Substitutions in a minibinder against a cupin domain protein

The target is a cupin type-1 domain-containing protein from the Patescibacteria group, or possibly one domain of it: MNTKFSNQKIKPVFGDSRGNIFDILEIPVTHIGKITFKKGAVRGNHYHKKSTQYSYVIGGKLELTIMGLNNKKIKKIILSEGDLTTIPPKMIHIYRALANSSILDITTYARGKKGYEEDTIRVKNDHV

The starting binder has 64 residues: GVSLSGLSEEELERLFDLMMAAMKDPNYELDGDDLSDKQFNVLISMFIEYMMREANGQASDFFQ

Folding the sequences together gives this model.
Amino acid sequence: MNTKFSNQKIKPVFGDSRGNIFDILEIPVTHIGKITFKKGAVRGNHYHKKSTQYSYVIGGKLELTIMGLNNKKIKKIILSEGDLTTIPPKMIHIYRALANSSILDITTYARGKKGYEEDTIRVKNDHV
Amino acid sequence: GVSLSGLSEEELERLFDLMMAAMKDPNYELDGDDLSDKQFNVLISMFIEYMMREANGQASDFFQ
């Protein structure tokens, strides 16, 4: 669990006249979800207690806001198709869709749906 | 006014200014080392609320 926040564009590992092959992740994962966004939608506002989250952009364009609970840092980054973002535990992440978009939401260490839900902390939407 | 978090009006105004700077810059970075945990948690809440209201066309009313 010494992962740091990062983002990288996944490149093909092979290509020919039929198309390209991409190797996105080569690690054990316990949960994979697909999330879609209409342009302008805001989703996320949660963090994981122990899991590292990997977010892979299938298509579109998103603004990701990261807020680290342990280091008190805020960072914004623009994501597009093929970006793989690594989000450590204890880091709030919020996506704003700049276009119709979709991502794979991939996590580690939580087993099954129940383990995933217990590891996921949603930040309250109520405000001061 | 007394804040719900117990922060002064000056502290809340500073946090709001920090949030607004973050909203304007798509490559924003903030190092909150000099913020208390309470101040940072309030900043997080302001940020989330503003983003949710902006998505619904209500962000301009955040301050009143």
């Amino acid at each position: 669990m010494n992962t740091k926040f990062s983002n990288q564009k996944i490149k093909p590992v092979f290509g020919d006249s039929r198309g390209n092959i991409f190797d996105i992740l080569e690690i054990p994962v316990t949960h994979i979800g697909k999330i879609t966004f209409k342009k302008g939608a805001v989703r996320g506002n949660h963090y994981h207690k122990k899991s590292t989250q990997y977010s892979y952009v299938i298509g579109g364009k998103l603004e990701l806001t990261i807020m680290g609970l342990n280091n008190k840092k805020i960072k914004k980054i623009i994501l597009s198709e093929g970006d793989l973002t690594t989000i450590p535990p204890k880091m709030i992440h919020i996506y704003r869709a700049l276009a119709n978009s979709s991502i794979l939401d991939i996590t580690t260490y939580a087993r099954g749906k129940k383990g995933y839900e217990e590891d996921t902390i949603r930040v309250k939407n109520d405000h001061v | 006014g007394v804040s719900l978090s117990g922060l002064s009006e000056e502290e809340l105004e500073r946090l709001f200014d920090l949030m607004m700077a973050a909203m304007k810059d798509p490559n924003y970075e903030l190092d909150g080392d000099d913020l208390s945990d309470k101040q940072f948690n309030v900043l997080i809440s302001m940020f989330i609320e503003y983003m949710m209201r902006e998505a619904n066309g209500q962000a301009s009313d955040f301050f009143q």

The site lies mostly on the target's β-strands. A short binder strand, residues 28 to 30, pairs with the backbone of target I74 and K76, while the binder's second helix covers a largely hydrophobic surface including target V42, M67, I74, I92 and I94. Every structure here, like every gain, loss or lack of change, is computed rather than measured. Each trial starts from the best design so far, and its substitutions are kept only if they improve on it.

What does M52Y do in the second helix, where the methionine rests against target V42 and N45? It is predicted to be neutral, so the starting design stays. The tyrosine keeps both contacts and adds a hydrogen bond to N45, while binder E29 loses its salt bridge with target K75.

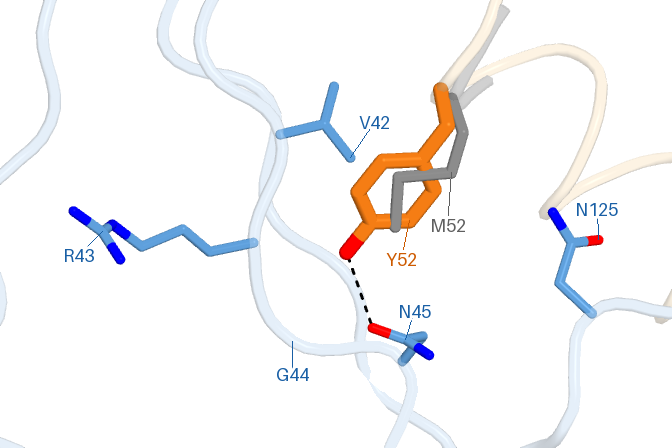
M52Y is shown near target V42 and N45, with the old side chain gray, the new one orange and target residues blue. These views use one predicted model apiece and draw its polar contacts as dashes; the text goes by what most predictions agree on, which may be fewer bonds.

What if M52Y comes with the loop substitutions G32A and D33S? Binder G32 makes a backbone hydrogen bond with target K72, and D33 grazes target N71. Predicted binding is improved, and all three are kept. A32 retains the bond and now packs against K72, S33 stays peripheral, and Y52 bonds to target N45 and reaches V128. Since M52Y alone is neutral, the loop probably matters, perhaps because alanine adds contact and is less flexible than glycine.

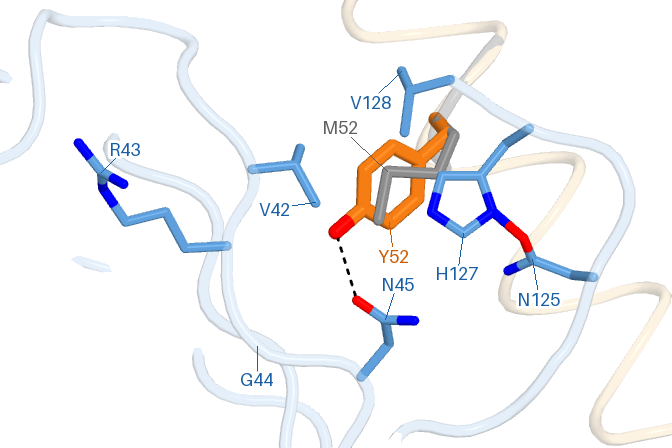
M52Y appears with target V42, N45, H127 and V128.

How do E29Q, D37E and E54D fare? Strand residue E29 lies against target K75; in the second helix, D37 forms a salt bridge with target K72 and E54 just reaches target R96. This variant is predicted to bind more weakly. Q29 and E37 preserve those contacts and D54 gains a salt bridge with R96, so the contacts do not explain the loss.

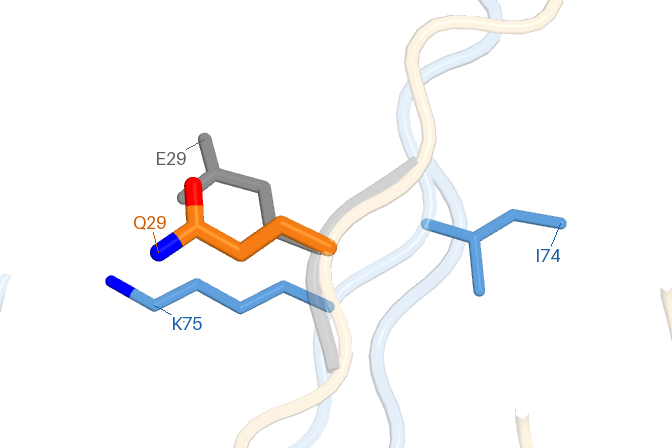
E29Q is shown beside target I74 and K75.

What follows from P26E, at a loop proline touching target I78, together with E54R, at the glutamate near target R96? Predicted binding is unchanged. E26 still touches I78, and R54 puts a positive charge near R96, an unfavorable pairing that seems to be tolerated or offset here.

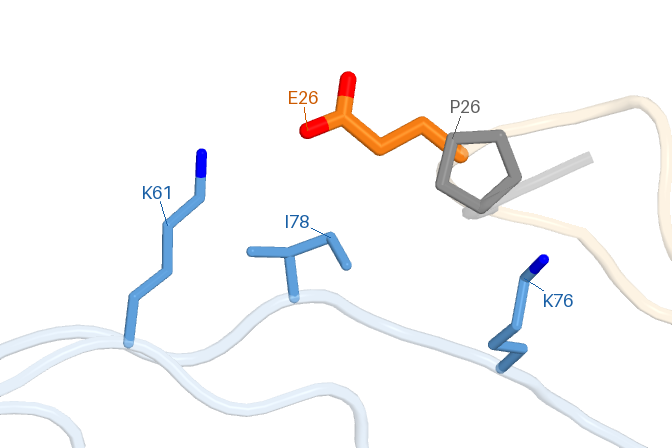
P26E is drawn with target K61, K76 and I78.

What happens with A32E and D37V, which replace the alanine packed against target K72 and the aspartate that pairs with its charge? The combination is predicted to be strongly deleterious. The binder can no longer be placed reliably, so there are no new contacts to read. Valine cannot form the salt bridge, which may contribute, but neither substitution is tested alone.

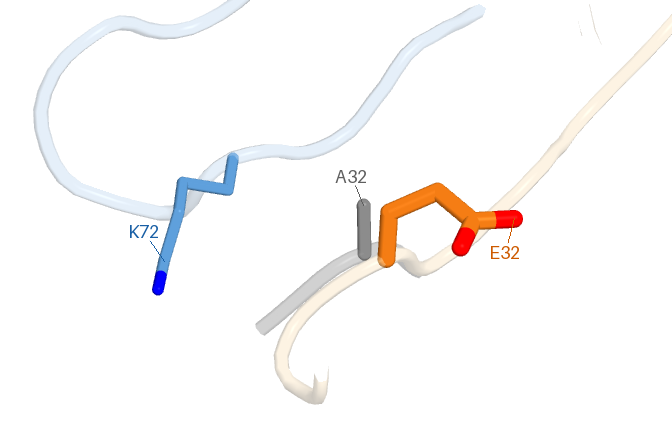
A32E is shown with target K72.

What does N27D do, at a loop position that brushes target K76? The predicted effect is neutral. The aspartate is just as loosely engaged, probably too loosely to profit from the lysine's charge. Elsewhere, binder E49 gains a hydrogen bond to target N125.

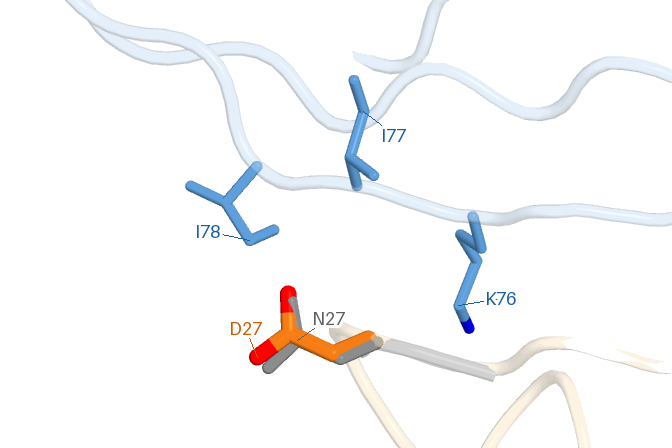
N27D appears near target K76, I77 and I78.

What about L30M, F40E and F47M together? Strand residue L30 and helix residues F40 and F47 all contact target I74, with F40 also meeting target K72 and F47 target M67. Predicted binding is greatly reduced, and no dependable bound arrangement emerges. A plausible cause is disruption of the hydrophobic cluster around I74, where a charge would be costly to bury, though the three effects cannot be separated.

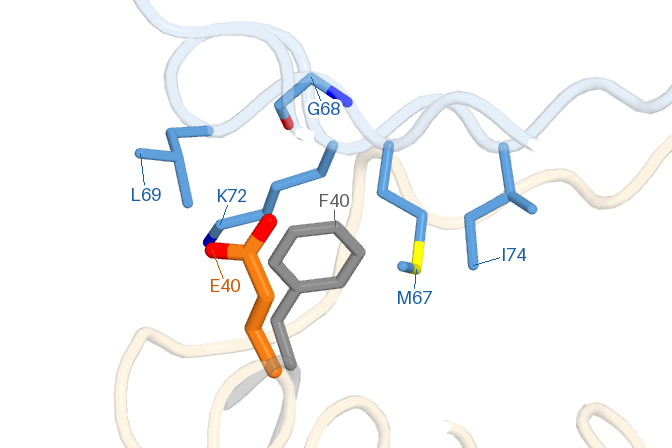
F40E is shown near target M67, K72 and I74, with the variant overlaid on the earlier design's pose.

How does the binder respond to M23D, D25E and N27D, in the first helix and the following loop, where each old residue lightly touches target K76? Predicted binding stays about the same. D23 and E25 now hydrogen bond to K76 through their backbones, while D27 remains peripheral. Backbone bonds need no acidic side chain, which may be why the added charge brings little.

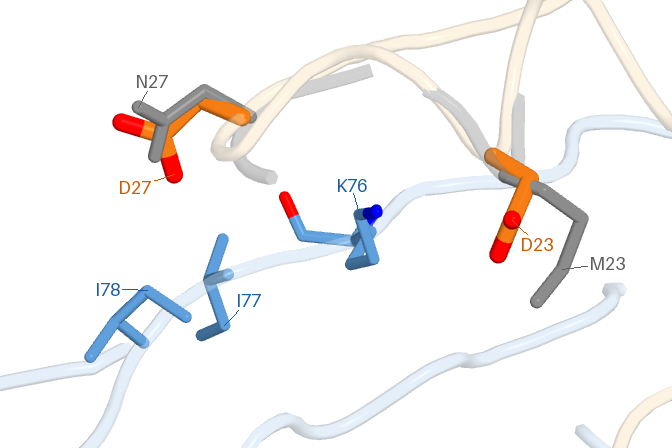
M23D and N27D are drawn with target K76, I77 and I78.

What does F40Y do, adding a hydroxyl to the ring that lies against target K72 and I74? The design is predicted to bind more tightly, and Y40 is carried forward. It keeps both contacts, packs against target G68 and hydrogen bonds to that residue's backbone. The likely benefit is a polar anchor gained without sacrificing ring packing. Binder M23 also gains a backbone hydrogen bond to target K76.

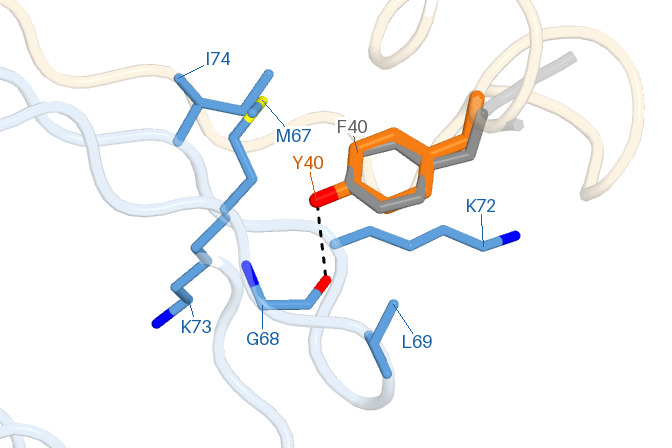
F40Y is shown with target G68, K72 and I74.

What comes of Y40F, E49Q and E54K along the second helix? Here Y40 bonds to target G68, E49 bonds to target H127, and E54 forms a salt bridge with target R96. The set is predicted to be deleterious. All three interactions disappear, and K54 places a like charge near R96. Reversing the previous gain probably accounts for part of the loss; the role of charge is less certain, since the trial containing E54R is neutral.

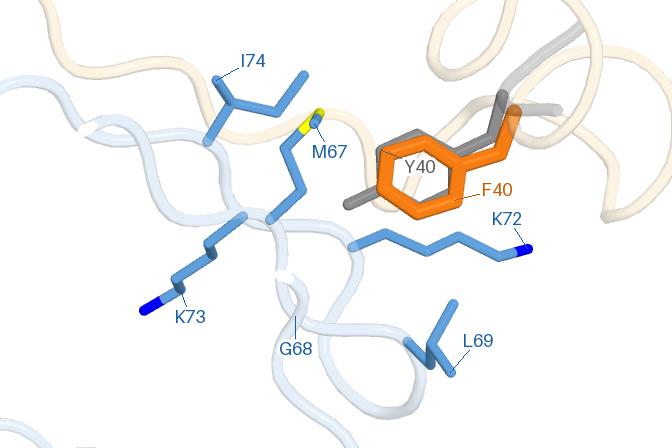
Y40F appears beside target G68, K72 and I74.

What is the effect of L30E, L43V and Y52S? Both leucines, one in the strand and one in the second helix, rest on target I74, while Y52 covers target V42 and bonds to N45. Predicted binding is reduced. E30 keeps only the backbone pairing, V43 scarcely reaches I74, and S52 makes no lasting contact. Smaller or more polar side chains probably leave hydrophobic surface uncovered, though no single substitution can be blamed.

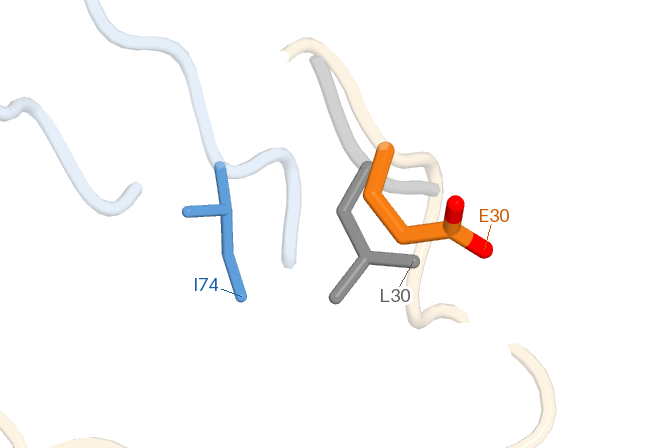
L30E is drawn with target I74.

What about N41Q, at a second-helix position with no persistent target contact? It is predicted to be neutral. The glutamine does not engage the target either, which likely explains the result.

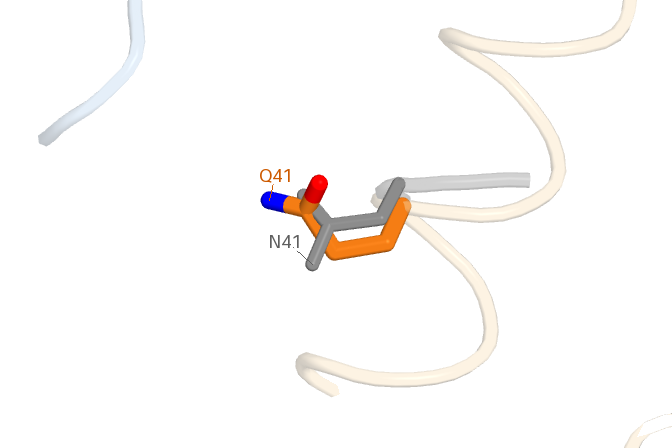
N41Q is shown with no target residue near enough to draw.

How do M19V, Y28F and N41E fare? Helix residues M19 and N41 lie off the interface, while strand residue Y28 pairs with the backbone of target K76 and packs against that residue. The combination is predicted to be beneficial, and all three are kept. F28 retains those contacts and adds target I74, whereas V19 and E41 stay out of contact. Elsewhere, binder E29 regains its salt bridge with target K75, and a few other contacts come or go. Better ring packing is a plausible reason, but indirect effects of the other two substitutions cannot be excluded.

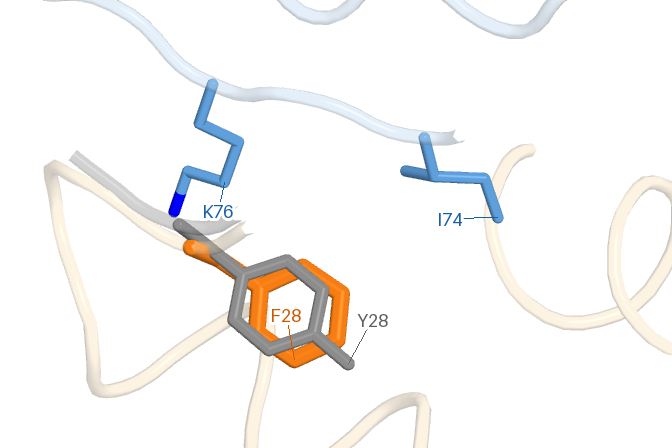
Y28F appears with target I74 and K76.

What does L30W do, where the leucine both pairs with and packs against target I74? The variant is predicted to bind more weakly. Tryptophan keeps both interactions, but among several shifts, binder F28 loses its packing on target K76 and binder E29 its salt bridge with target K75. The large indole may unsettle its strand neighbors.

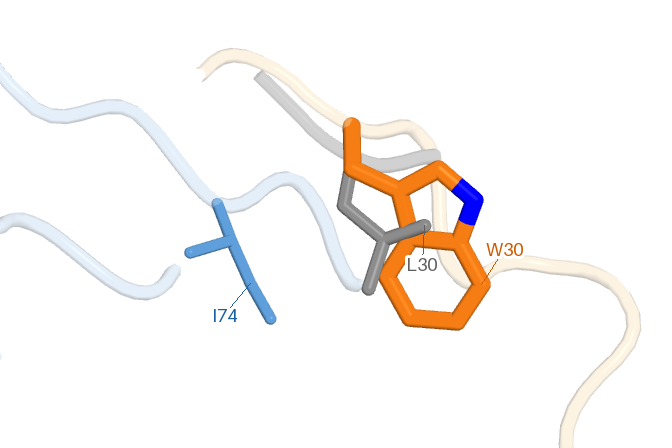
L30W is shown beside target I74.

What follows from S3D in the opening loop and K24N in the first helix, where neither old residue consistently meets the target? Predicted binding is unchanged. D3 stays unengaged and N24 only grazes target K76, so both are probably too peripheral to matter.

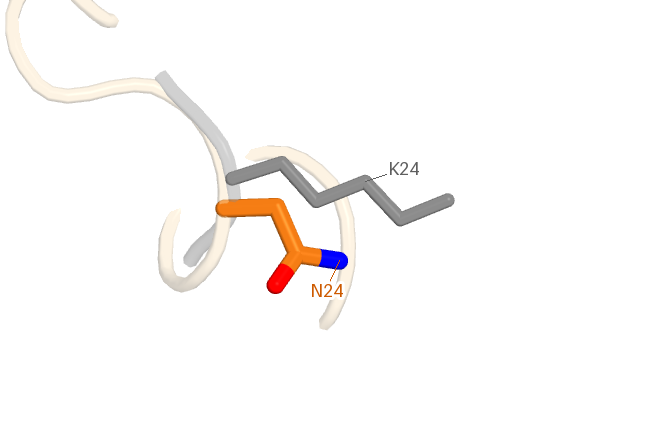
K24N appears with no target residue close enough to include.

What happens when E29D shortens the side chain that lies along target K75 and pairs with its charge? The substitution is predicted to be neutral. D29 loses the packing and the salt bridge, only skimming target I74 and K75, which suggests that this bridge contributes little.

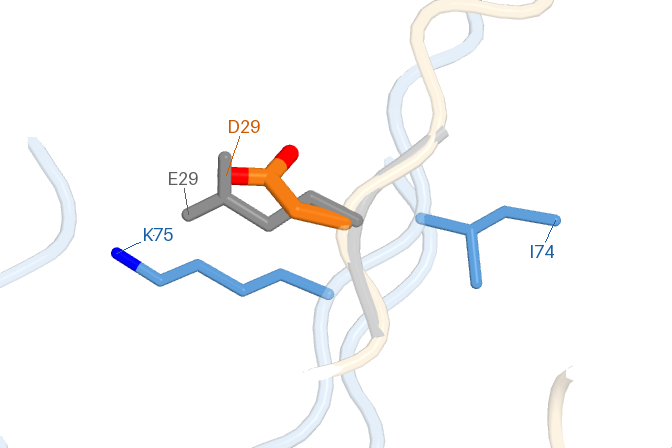
E29D is drawn with target I74 and K75.

How does L30Y fare at the strand leucine resting on target I74? Predicted binding holds about level, so leucine stays. Y30 keeps the backbone pairing, but neither it nor binder L43 now packs on I74. The contacts do not explain why this is tolerated, though evidently not every aromatic ring behaves like tryptophan here.

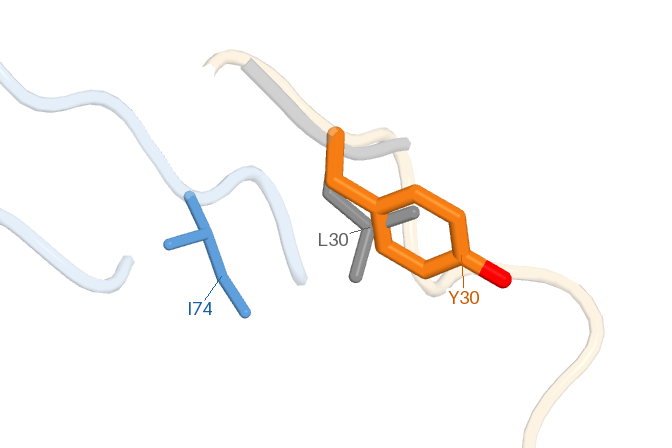
L30Y is shown with target I74.

What do N27E and M51T do, replacing a loop asparagine that brushes target K76 and a second-helix methionine lying on target I94? Predicted binding is improved, and both are kept. E27 packs against target I77 and I78 and hydrogen bonds to the backbone of I78, while T51 lightly touches target E63, T65, I94 and R96. Glutamate may reach what the shorter aspartate of N27D cannot, but a contribution from M51T remains possible.

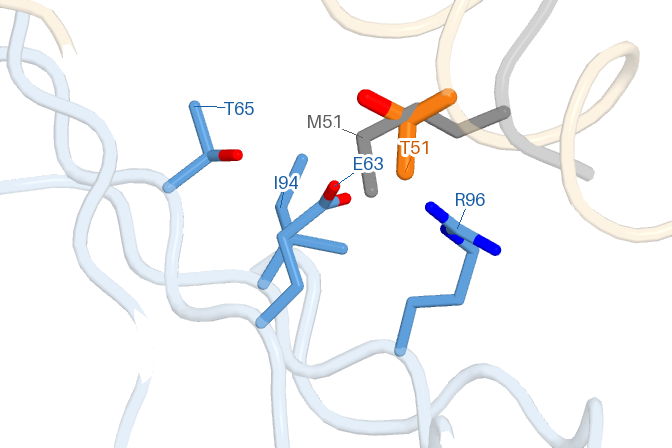
M51T appears among target E63, T65, I94 and R96.

This last variant is the best overall and is predicted to bind much more tightly than the starting binder. It carries M19V, N27E, Y28F, G32A, D33S, F40Y, N41E, M51T and M52Y: GVSLSGLSEEELERLFDLVMAAMKDPEFELDASDLSDKQYEVLISMFIEYTYREANGQASDFFQ

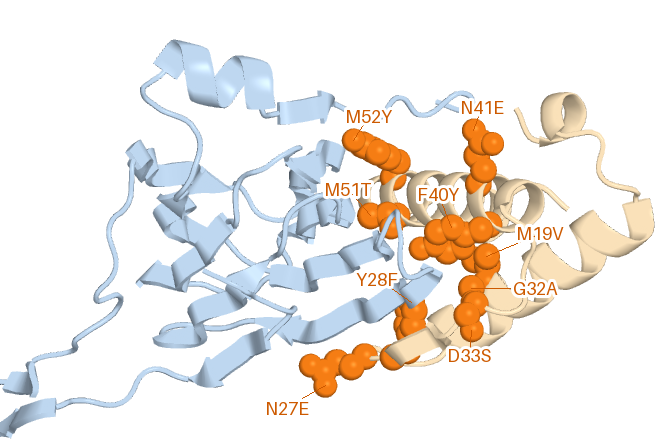
The final complex shows the target in pale blue and the binder in pale orange, with side chains that differ from the start as orange spheres.

Against this target, the predictions favor a binder strand paired with target I74 and K76, backed by hydrophobic side chains around I74 at binder positions 28, 40, 43 and 47. Binder I44 and I48, never varied, cover the neighboring target M67, I92 and I94. The clearest single preference is tyrosine at 40, whose hydroxyl reaches the backbone of target G68. Alanine at 32 and aspartate at 37 appear to suit target K72, and glutamate at 27, phenylalanine at 28 and a large side chain at 52 also belong to favored designs, though that evidence comes from combined substitutions. Position 30 accepts leucine or tyrosine. The predictions argue against tryptophan there, against charged or smaller side chains in the cluster around target I74, and against replacing both binder residues 32 and 37 where they hold target K72.